The target was a DUF1871 domain-containing protein from Bacillales.

Target sequence: MNTTNQIVTRVINDWDPIGLLAGGAPENEYDIEINEIVEKCIMCENETDLARQIYKVFYEKMGIKLNQLTCLKHAFNIIEQTDE

Starting minibinder sequence: PEKLFDEMSGEEMEAEIKDVIASSPRLRKMAKSPKAEIETIKMIMGMMKEIFGLDTPAMREWLAKN

Co-folded model of the target and the binder:
Amino acid sequence: MNTTNQIVTRVINDWDPIGLLAGGAPENEYDIEINEIVEKCIMCENETDLARQIYKVFYEKMGIKLNQLTCLKHAFNIIEQTDE
Amino acid sequence: PEKLFDEMSGEEMEAEIKDVIASSPRLRKMAKSPKAEIETIKMIMGMMKEIFGLDTPAMREWLAKN
């Protein structure tokens, strides 16, 4: 059984949205963003809300505009795993 | 940084939406036939409009054909 934090960590790190891990950053590089997403995800009821939070957190904390469809893709993946 | 959704051609957009569908067991189940796949793509476009306010020429052209 995976916690929400473990699921979000796996999805974000596997995605590596701006290539920091591929560039040699440590595996905890995205932990600030992950923790924020997890906190806000507690109140998310659907993939739309979660996708918005993923986009917003990376924009607000890193100044990066992510592909919006990719944010939605990973929101579906996260919610599907949390429903298991 | 990856290409933004509103920078995609209609062909790129359709391919990316199909990849989203293929990546999700729930979406694959919804898109179990060619007709159901079209409706699932429309639903995803509706979500993109809802989340981000996106209404691109690629989206409009695709909807006109489907």

All structures and outcomes described here are computational predictions, and none has been checked by experiment.

The first variant, I51L, was predicted to be tolerated, leaving the starting design as the current lead. Ile51, in the binder's third helix, rested against Thr48 and Arg52 of the target, and leucine did the same. Moving the branch point of this aliphatic side chain without changing its size apparently made little difference.

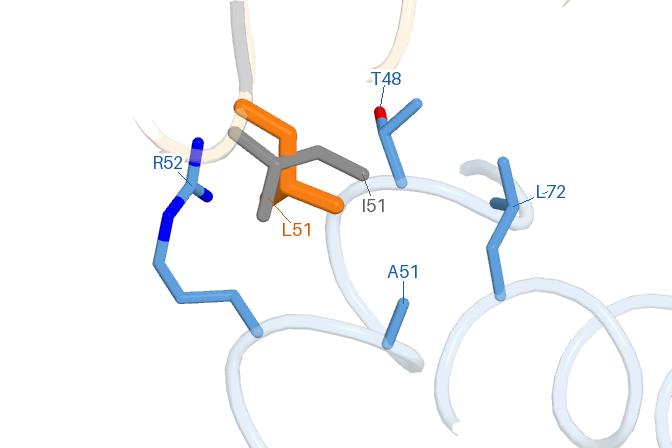
The I51L edit, with the old side chain in gray, the new one in orange, and target residues Thr48, Ala51, Arg52 and Leu72 in blue. Each close-up shows one of several predicted models, with close polar atoms joined by dashes; a bond that most other predictions lack is treated as absent in the text.

R26K+M47Q+W62F left computed binding about level and was not kept. In the binder's second helix, Lys26 preserved arginine's salt bridge to target Glu47 and backbone hydrogen bond to Glu80, but lost the bridge to Asp83 and the packing against Glu80. In the third helix, Gln47 still met target Leu72 but, unlike methionine, missed Phe76. Position 62, in the fourth helix, had no lasting contact with the target.

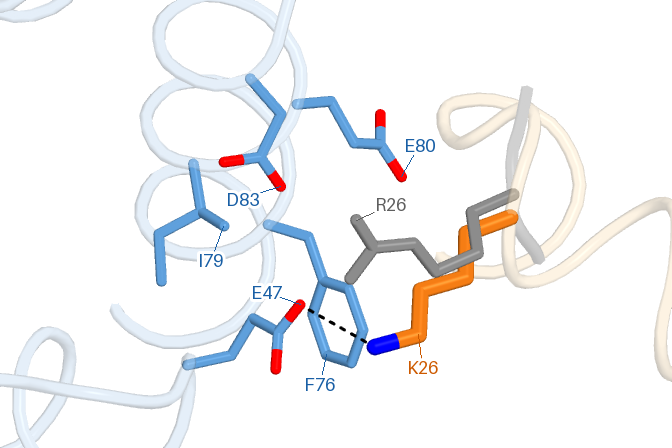
The R26K edit beside target Glu47, Phe76, Ile79, Glu80 and Asp83.

With K35E+T40V+W62F, the modelled interface neither improved nor deteriorated. None of these positions, in the binder's third and fourth helices, engaged the target consistently before or after editing, which probably explains why even a charge reversal had so little effect.

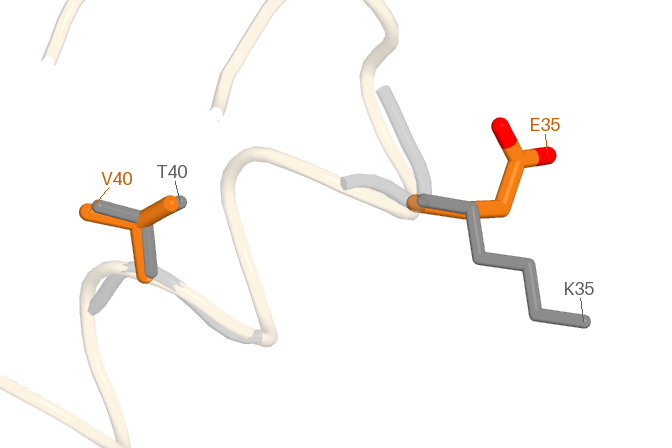
The K35E and T40V edits, with no target residue near enough to be drawn.

M48I was comparable to the current lead by the score. Met48, in the binder's third helix, lay against target Gln68 and Leu69. Isoleucine kept both and reached Leu72, while binder Phe5 gained packing against target Gln68. Either hydrophobic side chain seemed adequate for this site.

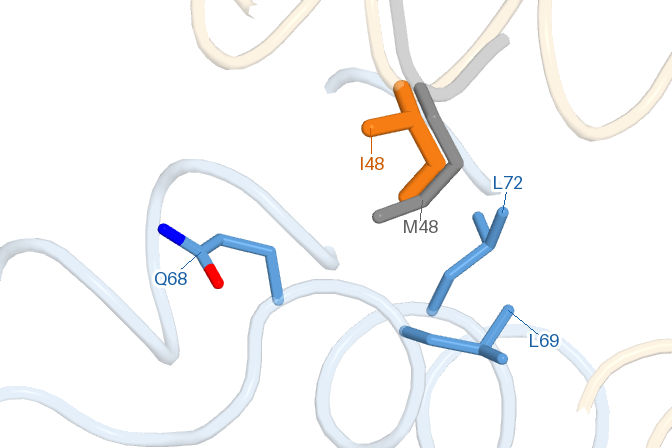
The M48I edit with target Gln68, Leu69 and Leu72.

Computed binding was essentially unchanged by D19E. Asp19, in the binder's first helix, formed a salt bridge with target Lys73, whereas the longer glutamate found no stable partner despite carrying the same charge. The bridge therefore appeared to contribute little, as is common for ion pairs that compete with water.

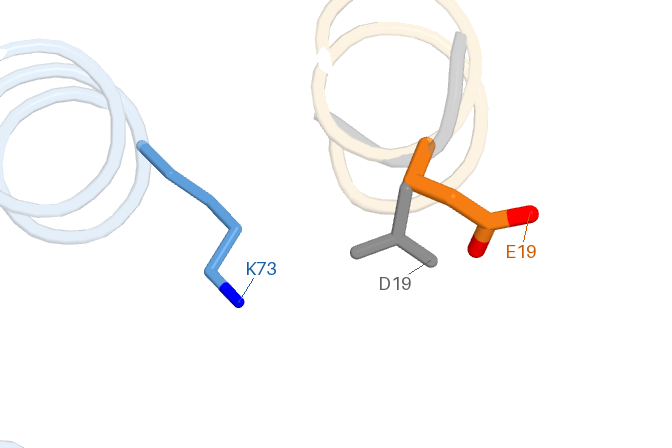
The D19E edit and target Lys73.

S24F was predicted to be tolerated, without advantage. Ser24, in the loop between the binder's first two helices, hydrogen-bonded to target Glu80, while phenylalanine instead lay across Lys73, Phe76 and Asn77. Binder Ile44 and Phe52 gained contact with target Phe76 and Ala51, respectively, but binder Arg26 lost its backbone hydrogen bond and packing with Glu80. The gains and losses may have cancelled.

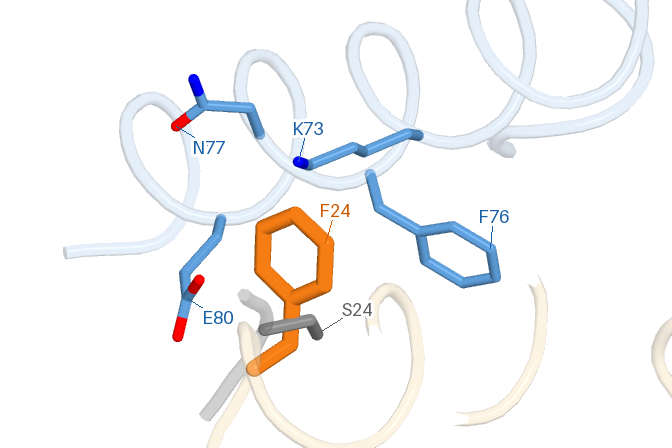
The S24F edit among target Lys73, Phe76, Asn77 and Glu80.

R26F produced no appreciable change in computed binding. The aromatic ring gave up arginine's salt bridges to target Glu47 and Asp83, but the packing and backbone hydrogen bond with Glu80 survived, and binder Phe52 gained contact with target Ala51. A positive charge thus seemed dispensable here, even beside an acidic patch.

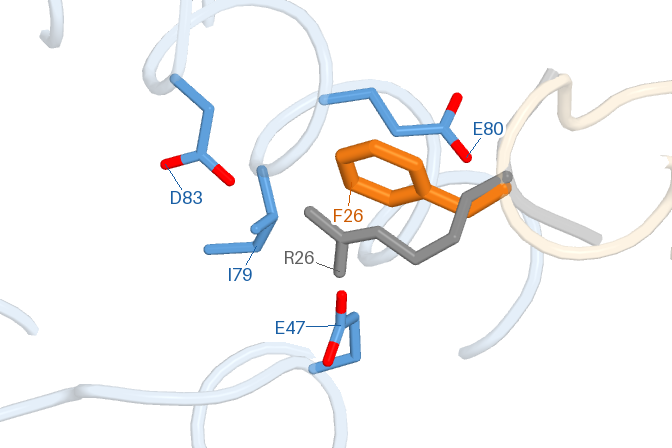
The R26F edit with target Glu47, Ile79, Glu80 and Asp83.

The D19Y variant was neither superior nor inferior by the score. Tyrosine only grazed target Lys73, which aspartate had held in a salt bridge, and binder Ile51 picked up a contact with target Ala51. Together with D19E, this suggested that position 19 depended little on its ion pair.

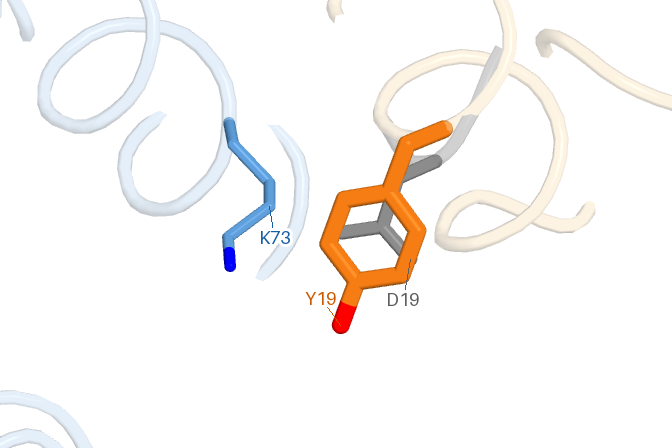
The D19Y edit and target Lys73.

I17Y+V20Q+I44V was predicted to be tolerated but was not adopted. In the binder's first helix, Tyr17 retained isoleucine's contact with target Leu69, while Gln20 kept valine's contact with Lys73 and exchanged Leu69 for Leu72. Position 44, in the third helix, stayed at the fringe of both leucines, and binder Phe52 gained target Ala51. Glutamine's methylene groups may have supplied some of the packing that valine had provided.

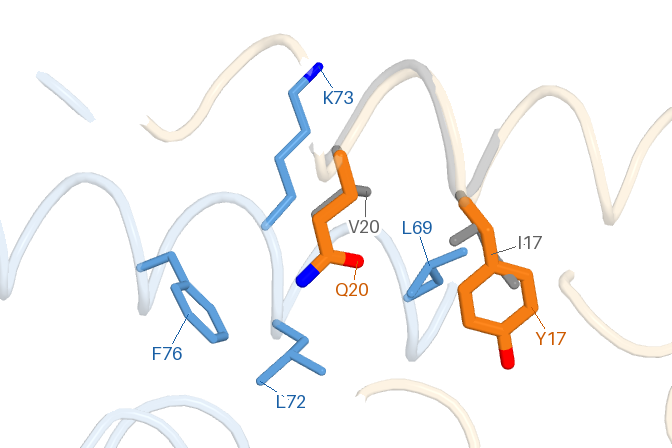
The V20Q and I17Y edits facing target Leu69, Leu72, Lys73 and Phe76.

With S23Q+S24K+I51L, the modelled interface deteriorated, and the starting design remained the current lead. At the end of the binder's first helix, Ser23 had brushed target Lys73 and Asn77, and glutamine brushed only Lys73. Binder Lys24 replaced serine's hydrogen bond to target Glu80 with a salt bridge, hydrogen-bonded to Asn77 and leaned on Phe76. Binder Leu51 kept target Thr48 but lost Arg52. Elsewhere in the binder, Arg26 lost its hold on target Glu80, while Val20 gained target Phe76 and Phe52 gained target Ala51 and Arg52.

These contacts did not readily explain the decline. I51L alone had been tolerated, as had the same Arg26 losses in S24F, so no single edit could be blamed.

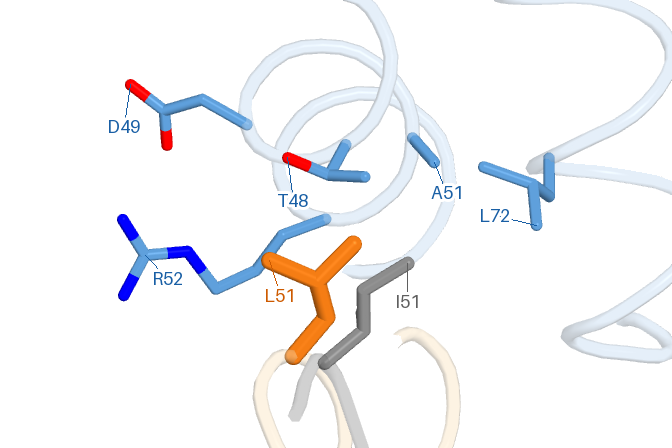
The I51L edit with target Thr48, Asp49, Ala51, Arg52 and Leu72.

I51V was predicted to be advantageous and became the current lead. Valine, which is β-branched like isoleucine but one carbon smaller, maintained the packing against target Thr48 and Arg52, and the neighbouring binder Phe52 now reached target Ala51. The smaller side chain may have let the third helix settle more snugly. However, that Phe52 contact had also appeared in variants that brought no benefit, so it was not a sufficient explanation.

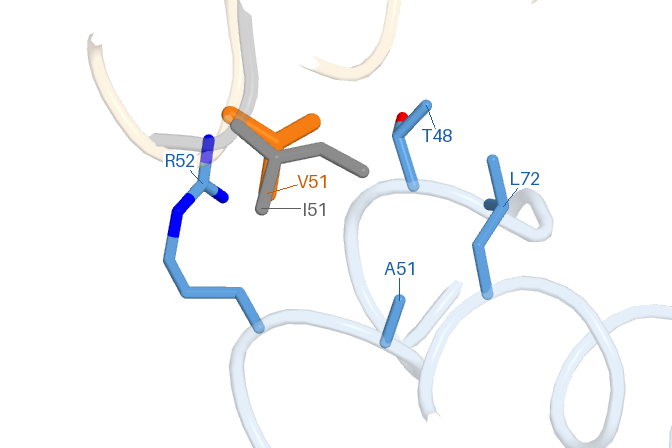
The I51V edit with target Thr48, Ala51, Arg52 and Leu72.

On the Val51 background, V20F left computed binding about where it was. Valine touched target Leu69 and Lys73, and the larger ring extended this footprint to Leu72 and Phe76, but binder Arg26 lost its backbone hydrogen bond to target Glu80. As with S24F, extra aromatic packing may have been offset by a disturbance nearby.

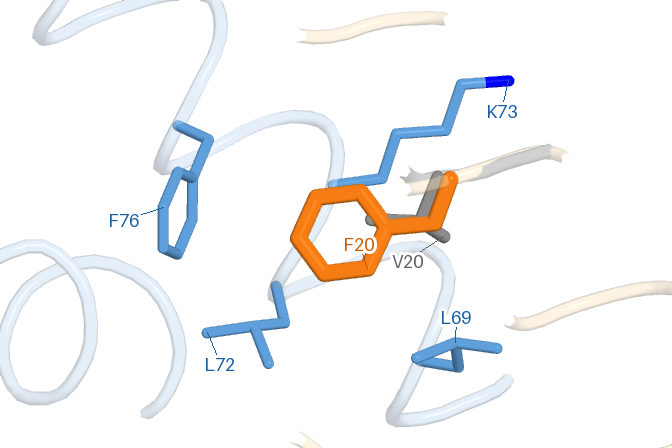
The V20F edit facing target Leu69, Leu72, Lys73 and Phe76.

R26K, now made alone, was on a par with the current lead by the score. In this background, arginine and lysine each formed a salt bridge to target Glu47 and a backbone hydrogen bond to Glu80, so they appeared interchangeable. Binder Pro25 also gained packing against that Glu80, to no evident benefit.

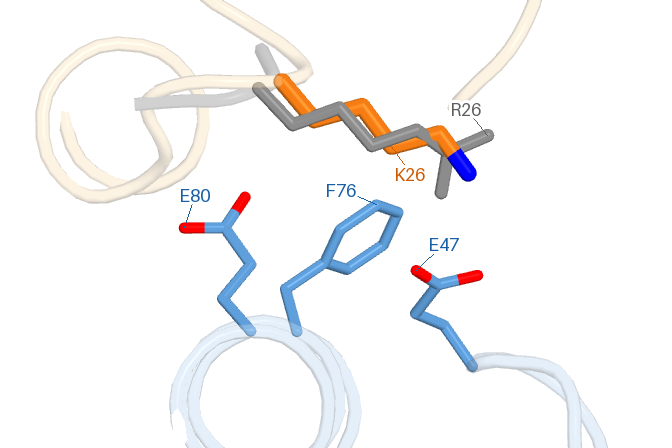
The R26K edit beside target Glu47, Phe76 and Glu80.

The modelled interface was no better or worse for E16D. Glu16, in the binder's first helix, made only glancing contact with target Leu69, as did aspartate. Shortening an acidic side chain that had no polar partner on the target presumably cost little.

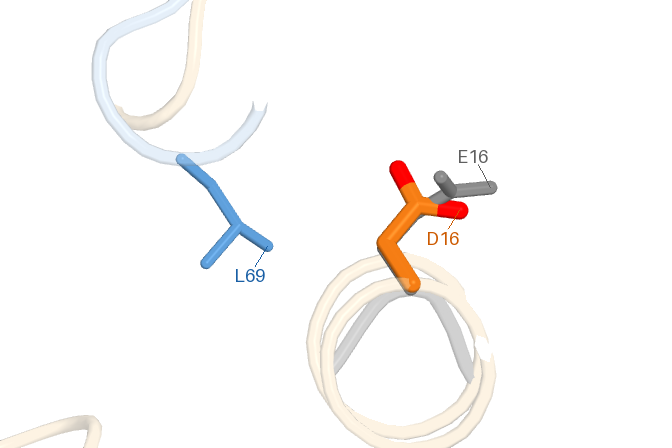
The E16D edit and target Leu69.

L4E was predicted to be tolerated. In the current lead, Leu4 of the binder's N-terminal loop merely skimmed target Lys65, Leu66 and Asn67, and glutamate was similarly marginal against Gln68. The new carboxylate formed no salt bridge with target Lys65, so proximity to an opposite charge did not ensure pairing.

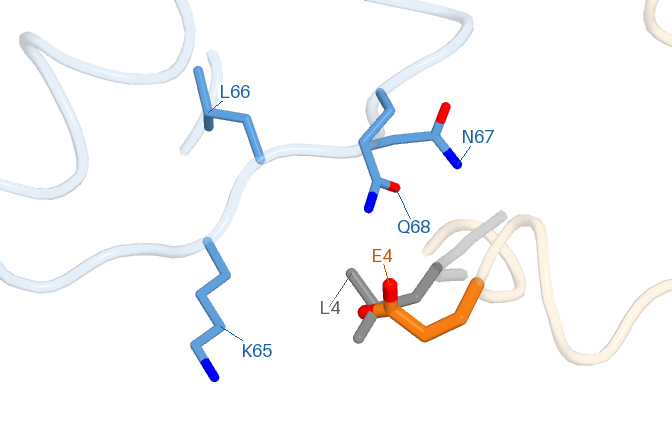
The L4E edit near target Lys65, Leu66, Asn67 and Gln68.

E16D+M45L+V51I gave roughly unchanged computed binding, and the current lead kept Val51. Binder position 16 again only grazed target Leu69, and position 45, in the third helix, had no persistent contact with either side chain. The restored Ile51 met target Thr48 and Arg52 as valine had, although binder Met47 lost contact with Thr48. Since reversing I51V carried no clear penalty here, valine's advantage may have been modest or dependent on context.

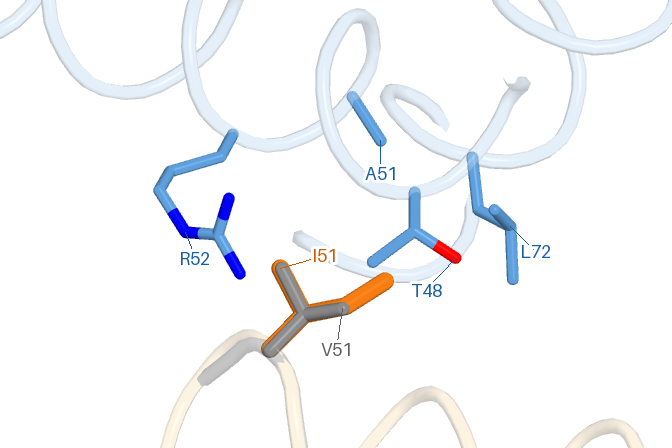
The V51I edit with target Thr48, Ala51, Arg52 and Leu72.

By the score, E2D was about equivalent to the current lead. Glu2, in the binder's N-terminal loop, hydrogen-bonded to target Thr70, whereas the shorter aspartate held no stable contact. Binder Arg26 meanwhile regained its salt bridge to target Asp83. Either the lost bond mattered little or the two changes balanced.

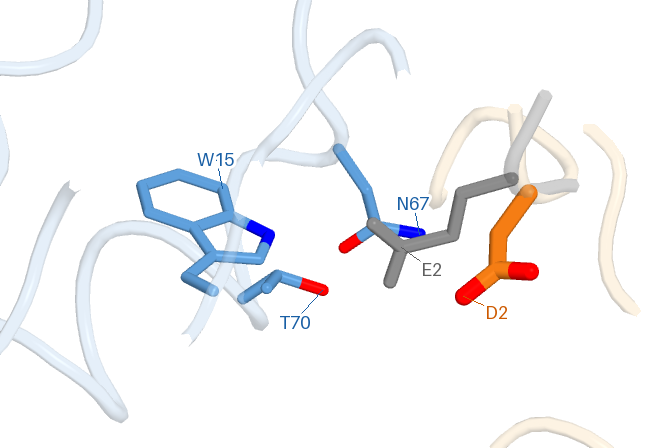
The E2D edit near target Trp15, Asn67 and Thr70.

Computed binding went up with P25K, which joined I51V in the current lead. Pro25, at the start of the binder's second helix, had scarcely reached target Glu80. Lysine made a backbone hydrogen bond to that residue and a salt bridge to the target's C-terminal Glu84. Proline lacks an amide hydrogen, so its replacement plausibly helped by supplying a backbone donor, while also bringing a positive charge to an acidic region. This variant did not separate the two effects.

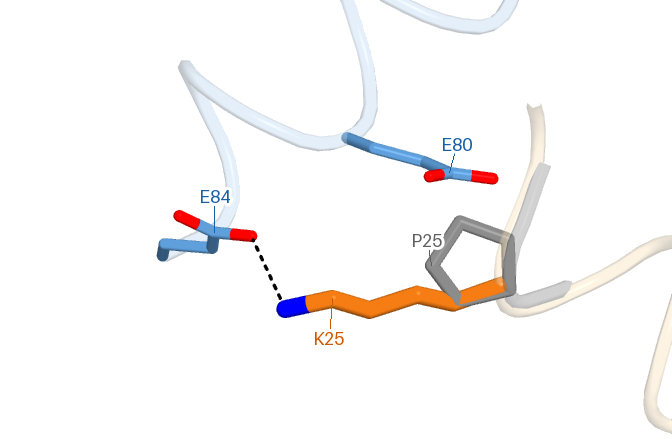
The P25K edit with target Glu80 and Glu84.

The modelled interface improved with F5M+G10A+E16Q, and all three edits were carried forward. In the binder's N-terminal loop, Met5 retained phenylalanine's packing against target Leu69 and recovered a backbone hydrogen bond to Gln68 seen in the starting design. In the first helix, Gln16 packed against target Leu69, which glutamate had only brushed, and hydrogen-bonded to Asn67 and Thr70. An amide can both donate and accept hydrogen bonds, which may suit these neutral polar partners. Position 10 still had no regular target contact, though alanine generally stabilizes a helix relative to glycine.

Binder Leu4, Ser23 and Ser24 also gained packing against target Lys65, Lys73 and Phe76, respectively, while binder Met47 lost Phe76. None of the three edits was tried alone, so the credit belonged to the combination.

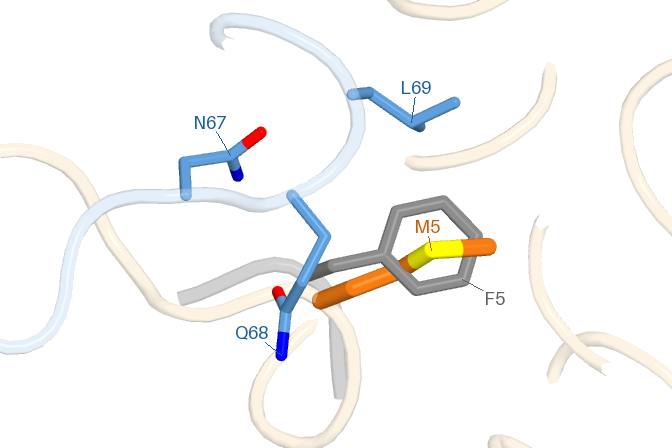
The F5M edit beside target Asn67, Gln68 and Leu69.

The best design overall was F5M+G10A+E16Q+P25K+I51V, which was far superior to the starting design by the score and had a confidently predicted interface.

Final minibinder sequence: PEKLMDEMSAEEMEAQIKDVIASSKRLRKMAKSPKAEIETIKMIMGMMKEVFGLDTPAMREWLAKN

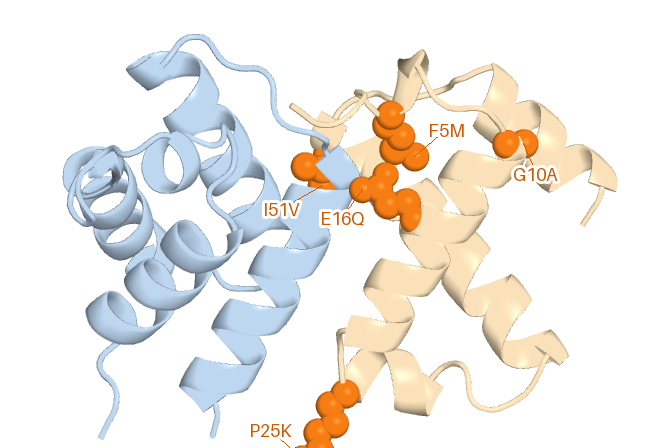
The final complex, with the target in pale blue, the binder in pale orange, and side chains that differ from the starting design as orange spheres.

Taken together, the predictions favored a binder that covered the target's Leu69, Leu72 and Phe76 with hydrophobic side chains, here Met5, Ile17, Val20, Leu27, Met47 and Met48. Alongside these, binder Val51 met target Thr48 and Arg52, and binder Phe52 lay against target Ala51, Arg52, Tyr55 and Gln68. A small branched residue was preferred at position 51, with the reservation that one combined variant tolerated its reversal. Binder Leu27 and Phe52 were never edited, so their roles rested on contacts alone.

At the ends of this surface, the predictions favored hydrogen bonds. The backbone of the binder's N-terminal loop engaged target Asn67 and Gln68, and a neutral amide at position 16, introduced with other edits, reached target Asn67 and Thr70. At the other end, binder Ser24 and the backbone of positions 25 and 26 held target Glu80. Lysine was preferred to proline at position 25, and its backbone bond persisted in the final model whereas its salt bridge to target Glu84 did not.

The predictions offered no reward for aromatic bulk at binder positions 20 or 24, and little reason to protect the salt bridges at 19 or 26. The choices they argued against were proline at position 25 and the combination S23Q+S24K+I51L, which lowered computed binding despite the new contacts it made.